The binder covered a patch of human Stonin-2 (STON2) made of a short strand, its flanking loops and neighbouring parts of the fold, where nonpolar side chains lay among charged ones. All structures and effects on binding described here came from computational prediction, not from laboratory tests.

Target sequence: EEEITVDVRDEFSGIVSKGDNQILQHHVLTRIHILSFLSGLAECRLGLNDILVKGNEIVLRQDIMPTTTTKWIKLHECRFHGCVDEDVFHNSRVILFNPLDACRFELMRFRTVFAEKTLPFTLRTATSVNGAEVEVQSWLRMSTGFSANRDPLTQVPCENVMIRYPVPSEWVKNFRRESVLGEKSLKAKVNRGASFGSTSVSGSEPVMRVTLGTAKYEHAFNSIVWRINRLPDKNSASGHPHCFFCHLELGSDREVPSRFANHVNVEFSMPTTSASKASVRSISVEDKTDVRKWVNYSAHYSYQVALGSIW

Starting binder, 98 residues: KVKVVELKVEGMDGPNREAWEDAMKIQEALQKLPGVKVVRAWIEDGTVYVIYDPSKTSPEEIIKAIEEAGFKAELVAVIDSPEELAKAMARYMKWLKE

Predicted complex (target, then binder):
């Protein structure tokens, strides 16, 4: 059967403030991939919500795709597969191409900006270094509009959330790899807090507690990693934080840095949405009227929370 | 303060490269006119909507610009009553969303 699928993937990167996670700087890279099964010479036209064509589209009514946004975006630094007629794009902002048959490929990429004011959640982090004792605490709160109080079947989740706390390499030899699970680990905190009095020269096993997900040291990232499969969780009521706690005791005051880390890395994906509101407005296949047309959106986020190092 | 004119471009029929190129030439020619704000074209039947400032141009000047570009267009409607203009602008906003 005649079919074309357009996959739009946004990659958000940036730096946010430590308290309220306001976006300090960012950019979005959008990649568009094509997979098509079209007979004969298949000349295709793709129309994006490019602000340079706003309202001036040349289309067939049957080629208009369902609207996903009212926004129009600026496309910067466009790069194209060799099958795209770049002169047509530069003159008309229409992406004219002959797709590779039955082969998924990257049609184009471009840079743009994040379309919203806020990220799906905030992460507050407090660190302290007191002699050979290091503590890290984080509070994760869903932003307004992303809490569990909304219908979870219609809410776009954050998936595979990974929060990474970089660790000085000299501390790694004192770590024991241990995964800490949800509310059970939180219940154990009071008792383990009382047992943290060890000051042995060899150091002691780190204590890590989370109210959701798991936490452990991961060598691949040189970080303690807090992993959450899906947000919001059933218990992610508005204003209710999910917590991370870590306590380390090192063998000597003389080798402890004055601060734990100056940033925390946050990474997650959101299916069925775009970070920039990049949107396919039309898909045309020349001389064909019975083509199945699919558009999929996804977003990947990877950013730093700046912790500030000034006391 | 805008009005909308609906035009029909003769000979434009269907989804082919020639129709795309013709529509782009018409759009380019009309966008050079002072007062033309938006040119939307449906190439399957040659329907063109032009949103314009009536103090700067007119349907007659718009048709003349199309003819100078090498095409023939007929006036289908001028949408200038407050009620009809509101309906046309609502359809335009809907098209932007679709």
């Amino acid at each position: 059967e005649e079919e074309i699928t357009v996959d739009v993937r946004d990659e958000f990167s940036g730096i946010v403030s430590k308290g309220d996670n306001q976006i300090l700087q960012h950019h979005v890279l959008t990649r568009i991939h094509i997979l098509s099964f079209l007979s004969g010479l298949a000349e295709c036209r793709l129309g994006l919500n490019d602000i340079l064509v706003k309202g001036n589209e040349i289309v067939l009514r049957q080629d208009i795709m369902p609207t996903t946004t009212t926004k129009w975006i600026k496309l910067h630094e466009c790069r194209f597969h060799g099958c795209v007629d770049e002169d047509v794009f530069h003159n008309s902002r229409v992406i004219l191409f002959n797709p590779l048959d039955a082969c998924r490929f990257e049609l184009m990429r471009f840079r743009t900006v994040f379309a919203e004011k806020t990220l799906p959640f905030t992460l507050r982090t407090a660190t302290s270094v007191n002699g050979a004792e290091v503590e890290v605490q984080s509070w994760l709160r869903m932003s307004t509009g992303f809490s569990a109080n909304r219908d979870p079947l219609t809410q776009v989740p954050c998936e595979n959330v990974m929060i990474r706390y970089p660790v000085p390499s000299e501390w790694v030899k004192n770590f024991r790899r241990e995964s800490v699970l949800g509310e059970k680990s939180l219940k154990a905190k009071v008792n383990r807090g009382a047992s943290f009095g060890s000051t042995s020269v060899s150091g002691s096993e780190p204590v890590m507690r989370v109210t959701l997900g798991t936490a452990k040291y991961e060598h691949a990232f040189n970080s303690i990693v807090w992993r959450i499969n899906r947000l919001p969780d059933k218990n992610s009521a508005s204003g209710h934080p999910h917590c991370f706690f870590c306590h380390l005791e090192l063998g000597s005051d003389r080798e402890v840095p004055s601060r734990f880390a100056n940033h925390v890395n946050v990474e997650f994906s959101m299916p069925t949405t775009s970070a920039s509101k990049a949107s396919v407005r039309s898909i045309s296949v020349e001389d064909k009227t019975d083509v199945r047309k699919w558009v999929n959106y996804s977003a990947h986020y990877s950013y730093q929370v700046a912790l500030g190092s000034i006391w | 303060k805008v009005k909308v004119v609906e035009l029909k471009v003769e000979g434009m029929d269907g989804p082919n490269r020639e129709a795309w190129e013709d529509a782009m030439k018409i759009q380019e020619a009309l966008q050079k006119l002072p007062g033309v704000k938006v040119v939307r074209a449906w190439i399957e039947d040659g329907t063109v909507y032009v949103i314009y400032d009536p103090s700067k141009t007119s349907p007659e000047e718009i048709i003349k610009a199309i003819e100078e570009a090498g095409f023939k267009a007929e006036l289908v409607a001028v949408i200038d009553s407050p009620e009809e203009l509101a309906k046309a602008m609502a359809r335009y906003m809907k098209w932007l969303k679709e």

Each variant was made from the running best and compared with it. This was initially the starting design, which could not be placed reliably on the target.

## Variant 1: positions 20, 24 and 41

Changing binder tryptophan 20 to glycine, methionine 24 to isoleucine and alanine 41 to isoleucine was predicted to make the binder inferior to the running best. The first two positions lay in helix 1 and the third in strand 2. Neither design had a dependable pose, so contacts could not explain the result.

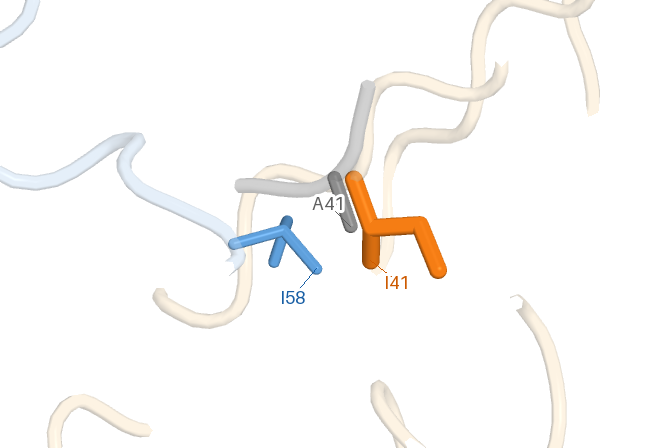
Alanine 41 to isoleucine near target Ile58, with the old binder laid onto the new pose, the old side chain gray, the new one orange and the target blue. Throughout, dashed lines are the polar contacts of just the one model drawn; the discussion ignores those that don't recur across predictions.

## Variant 2: positions 20 and 27

With tryptophan 20 changed to isoleucine and glutamine 27 to leucine, the binder's modelled grip loosened. Helix 1 exchanged an aromatic ring and a polar amide for branched aliphatic groups. Its placement remained uncertain, and the two effects could not be separated.

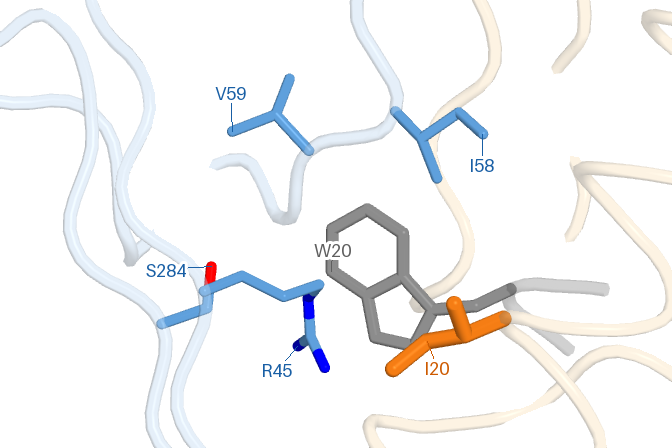
Tryptophan 20 to isoleucine, with target Arg45, Ile58, Val59 and Ser284.

## Variant 3: positions 39, 41 and 42

The variant changing valine 39 to lysine, alanine 41 to asparagine and tryptophan 42 to glutamine behaved in prediction as a compromised binder. All three changes made strand 2 more polar, but no trustworthy interface emerged to show which mattered. The starting design remained the running best.

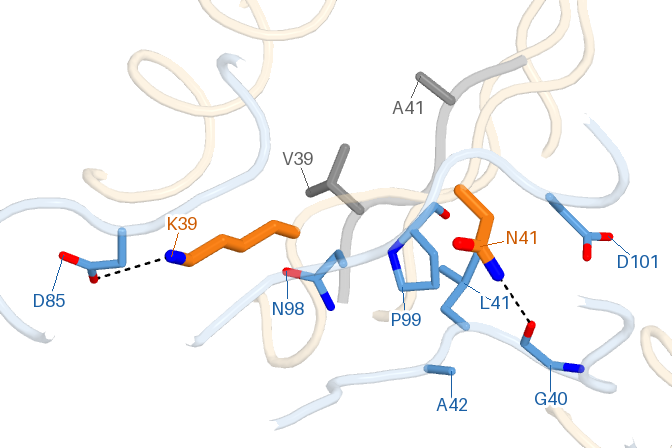
Alanine 41 to asparagine and valine 39 to lysine, with the old binder laid onto the new pose near target Leu41, Asp85, Asn98 and Asp101.

## Variant 4: positions 16, 41 and 93

Changing asparagine 16 to threonine, alanine 41 to valine and methionine 93 to tryptophan improved predicted binding, and a well-defined pose appeared. Binder Val41 formed backbone hydrogen bonds with target Glu57 and Val59 and rested against Ile58. In the binder's loops, Thr16 only grazed target Glu286 and Asp287, while Trp93 made no consistent contact.

Valine's preference for strands may have supported the backbone pairing, although no change was tested alone. All three were carried forward.

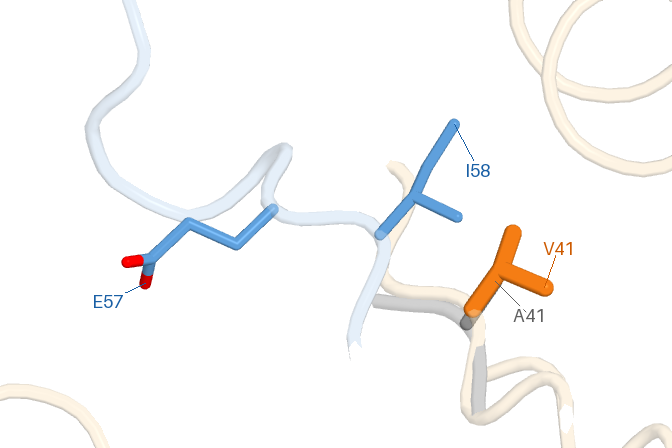
Alanine 41 to valine, with target Glu57 and Ile58.

## Variant 5: position 42

On changing tryptophan 42 to asparagine, the computed strength of binding shrank sharply. The indole had reached from binder strand 2 across target Val59, Leu60, Arg61 and Ile64, and without it the pose became uncertain. A small polar amide probably could not cover this largely nonpolar surface.

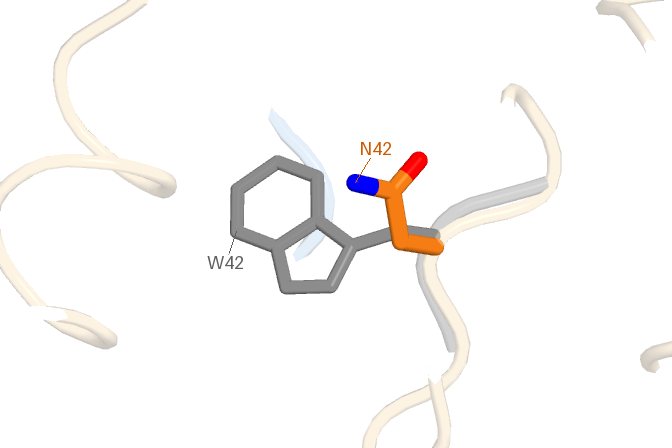
Tryptophan 42 to asparagine, with the old binder laid onto the new pose and no target residue close enough to draw.

## Variant 6: position 44

With glutamate 44 changed to methionine, the binder was expected to bind far worse. This loop glutamate had lain against target Leu60 and Arg61, forming both a salt bridge with the arginine and a hydrogen bond to its backbone. The variant had no reliable placement, plausibly because neutral methionine could not replace those polar interactions.

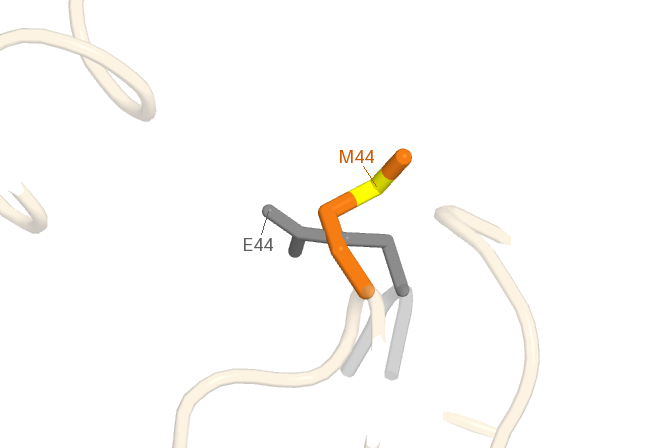
Glutamate 44 to methionine, with the old binder laid onto the new pose and no target residue within drawing range.

## Variant 7: position 20

Changing tryptophan 20 to tyrosine left predicted binding about on par with the running best. Tryptophan had contacted target Arg45, Ile58 and Ser284; tyrosine kept the packing against the first two and hydrogen-bonded to Ser284. Elsewhere, the binder gained contacts with target Gly55 and Arg61, while its Val41 and Trp42 lost some packing. Another aromatic ring seemed adequate, but the change was not kept.

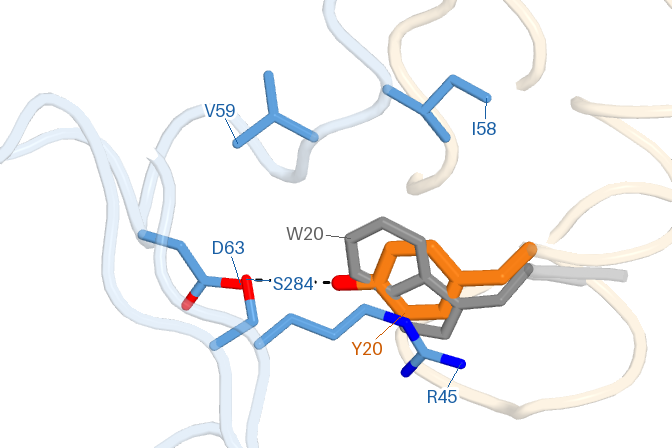
Tryptophan 20 to tyrosine, with target Arg45, Ile58, Val59, Asp63 and Ser284.

## Variant 8: position 42

When tryptophan 42 was changed to phenylalanine, the modelled grip tightened greatly. The smaller ring still met target Val59 and Arg61, but no longer Leu60 or Ile64. Binder Val38 gained contact with target Asn56, and binder Arg40 lost its packing against target Glu57.

These contacts did not readily explain so large a gain. Given the asparagine result, the site may have needed a nonpolar ring and accommodated a compact one more easily. Phe42 was carried forward.

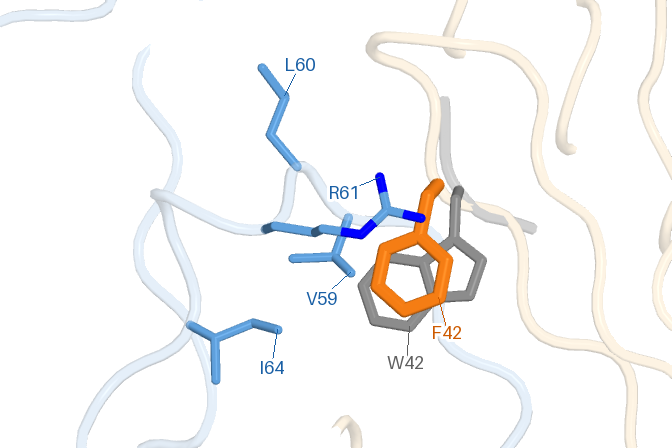
Tryptophan 42 to phenylalanine, with target Val59, Leu60, Arg61 and Ile64.

## Variant 9: position 27

For the change of glutamine 27 to phenylalanine, the predicted strength of binding shrank slightly. From helix 1, both side chains touched target Asn56 and Ile58, but only glutamine hydrogen-bonded to the Asn56 backbone. Binder Arg17 also lost its salt bridge with target Glu43. These losses perhaps just outweighed the gains, which included a backbone hydrogen bond between binder Val39 and target Glu57.

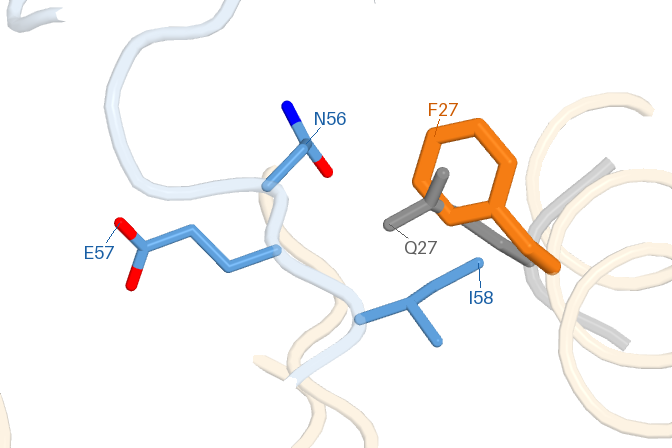
Glutamine 27 to phenylalanine, with target Asn56, Glu57 and Ile58.

## Variant 10: position 20

Changing tryptophan 20 to leucine severely impaired computed binding. The ring had rested on target Arg45, Ile58 and Ser284, whereas the leucine variant could not be positioned with confidence. Since tyrosine was tolerated, this site probably required a broad aromatic face, which can lie against arginine as well as aliphatic groups.

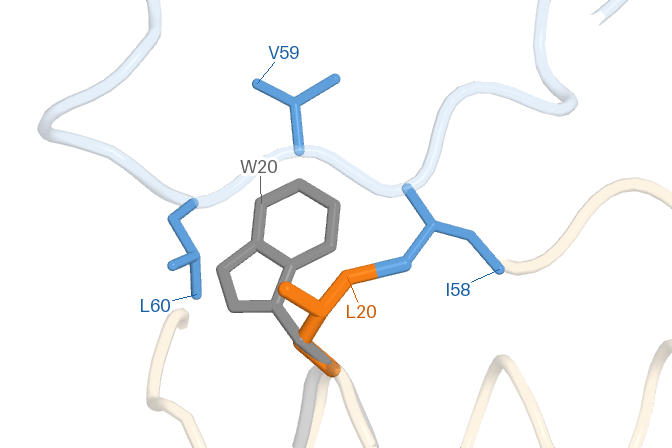
Tryptophan 20 to leucine, with the old binder laid onto the new pose near target Ile58, Val59 and Leu60.

## Variant 11: position 27

The variant changing glutamine 27 to leucine behaved as a weaker binder in prediction. Leucine preserved the packing against target Asn56 and Ile58 but gave up the hydrogen bond. Although the binder added contacts, including Val39 backbone pairing with target Glu57, its Arg17 lost a salt bridge to target Glu286 and its Val38 lost touch with target Asn56. A branched nonpolar group apparently offered too little in exchange.

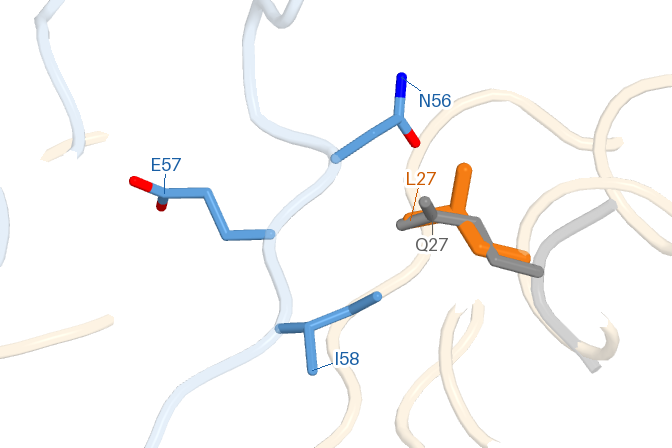
Glutamine 27 to leucine, with target Asn56, Glu57 and Ile58.

## Variant 12: position 27

With glutamine 27 changed to methionine, the binder was expected to bind better. Methionine also gave up the hydrogen bond, but lay along target Glu57 as well as Asn56 and Ile58. Binder Gln31 lost a hydrogen bond to target Asn56, and binder Val38 lost its packing there.

The backbone bond between binder Val39 and target Glu57 appeared again, so it could not distinguish methionine from leucine or phenylalanine. The flexible, unbranched chain may simply have followed the target strand more closely. Met27 was carried forward.

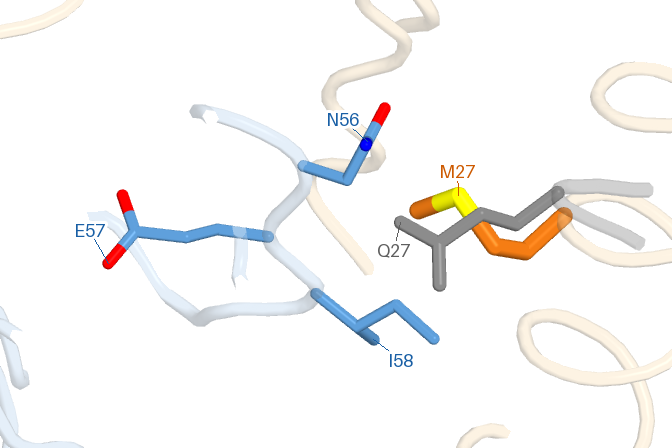
Glutamine 27 to methionine, with target Asn56, Glu57 and Ile58.

## Variant 13: position 38

Changing valine 38 to arginine made the binder inferior to the running best in predicted binding. Valine, in strand 2, had sat against target Gly55. The variant adopted a different pose, in which arginine formed salt bridges with target Glu2 and Asp101, hydrogen-bonded to the backbones of Glu1 and Phe37, and touched Ser39. The long, charged side chain may have suited the original site poorly, and the change was not kept.

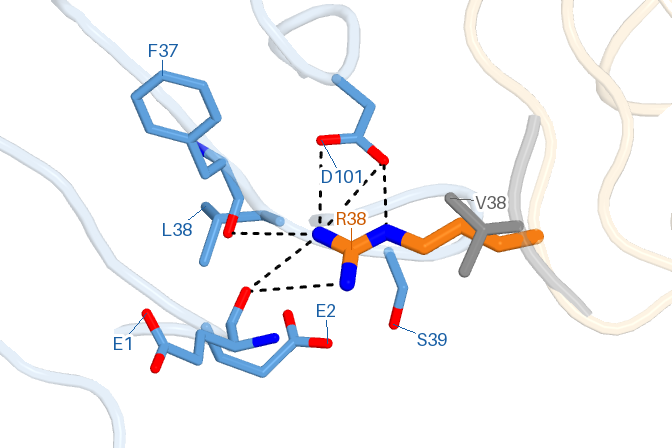
Valine 38 to arginine, with the old binder laid onto the new pose near target Glu1, Glu2, Phe37, Ser39 and Asp101.

## Variant 14: position 31

On changing glutamine 31 to histidine, the modelled grip neither tightened nor loosened appreciably. Glutamine, in helix 1, had scarcely reached target Asn56, whereas histidine leaned on it and formed a hydrogen bond. Other contacts were gained too, but binder Met27 lost touch with target Glu57, and binder Trp93 with target Ile64. Gains and losses may have cancelled, and Gln31 was retained.

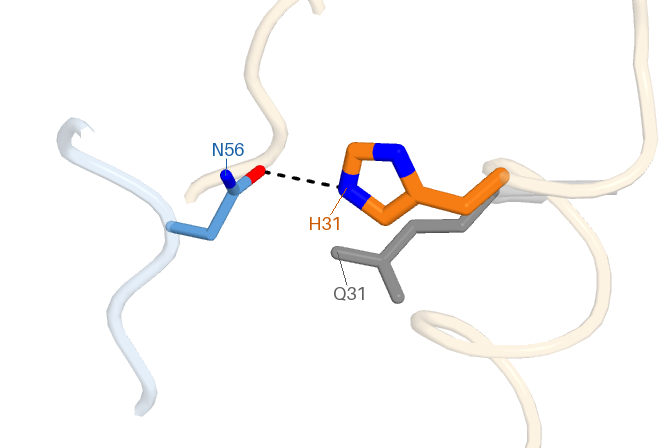
Glutamine 31 to histidine, with target Asn56.

## Overall design and target preferences

Variant 12 was the best overall, with a confidently modelled interface and far better predicted binding than the start. It carried Thr16, Met27, Val41, Phe42 and Trp93.

Final sequence: KVKVVELKVEGMDGPTREAWEDAMKIMEALQKLPGVKVVRVFIEDGTVYVIYDPSKTSPEEIIKAIEEAGFKAELVAVIDSPEELAKAMARYWKWLKE

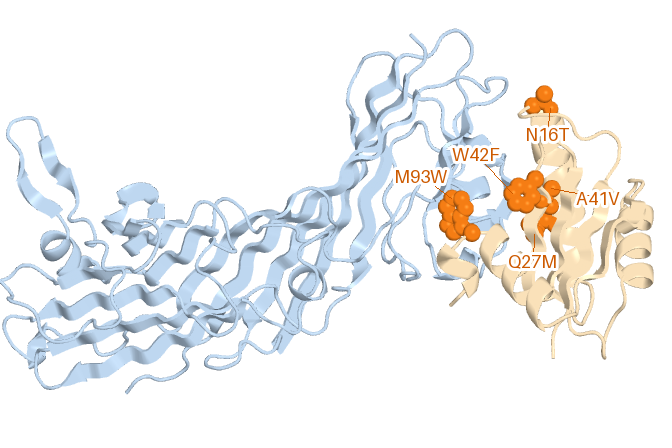
The final complex, with the target pale blue, the binder pale orange and side chains that differ from the start as orange spheres.

The predictions favored a binder that paired with the target's strand, through backbone hydrogen bonds from binder Val39, Val41 and Ile43 to target Glu57 and Val59. Binder Trp20, Ala23, Met24, Met27 and Val41 clustered around target Ile58, although the separate benefit of Val41 was never established. Salt bridges flanked this core, joining binder Glu44 and Asp45 to target Arg61, and binder Arg17 and Arg40 to target Glu43 and Glu57, respectively.

Among single changes to the binder, the predictions favored tryptophan or tyrosine at 20, flexible methionine at 27, small nonpolar valine at 38, a compact phenyl ring at 42 and acidic glutamate at 44, while position 31 accepted glutamine or histidine. They weighed most heavily against leucine at 20, asparagine at 42 and methionine at 44, plainly against leucine at 27 and arginine at 38, and slightly against phenylalanine at 27.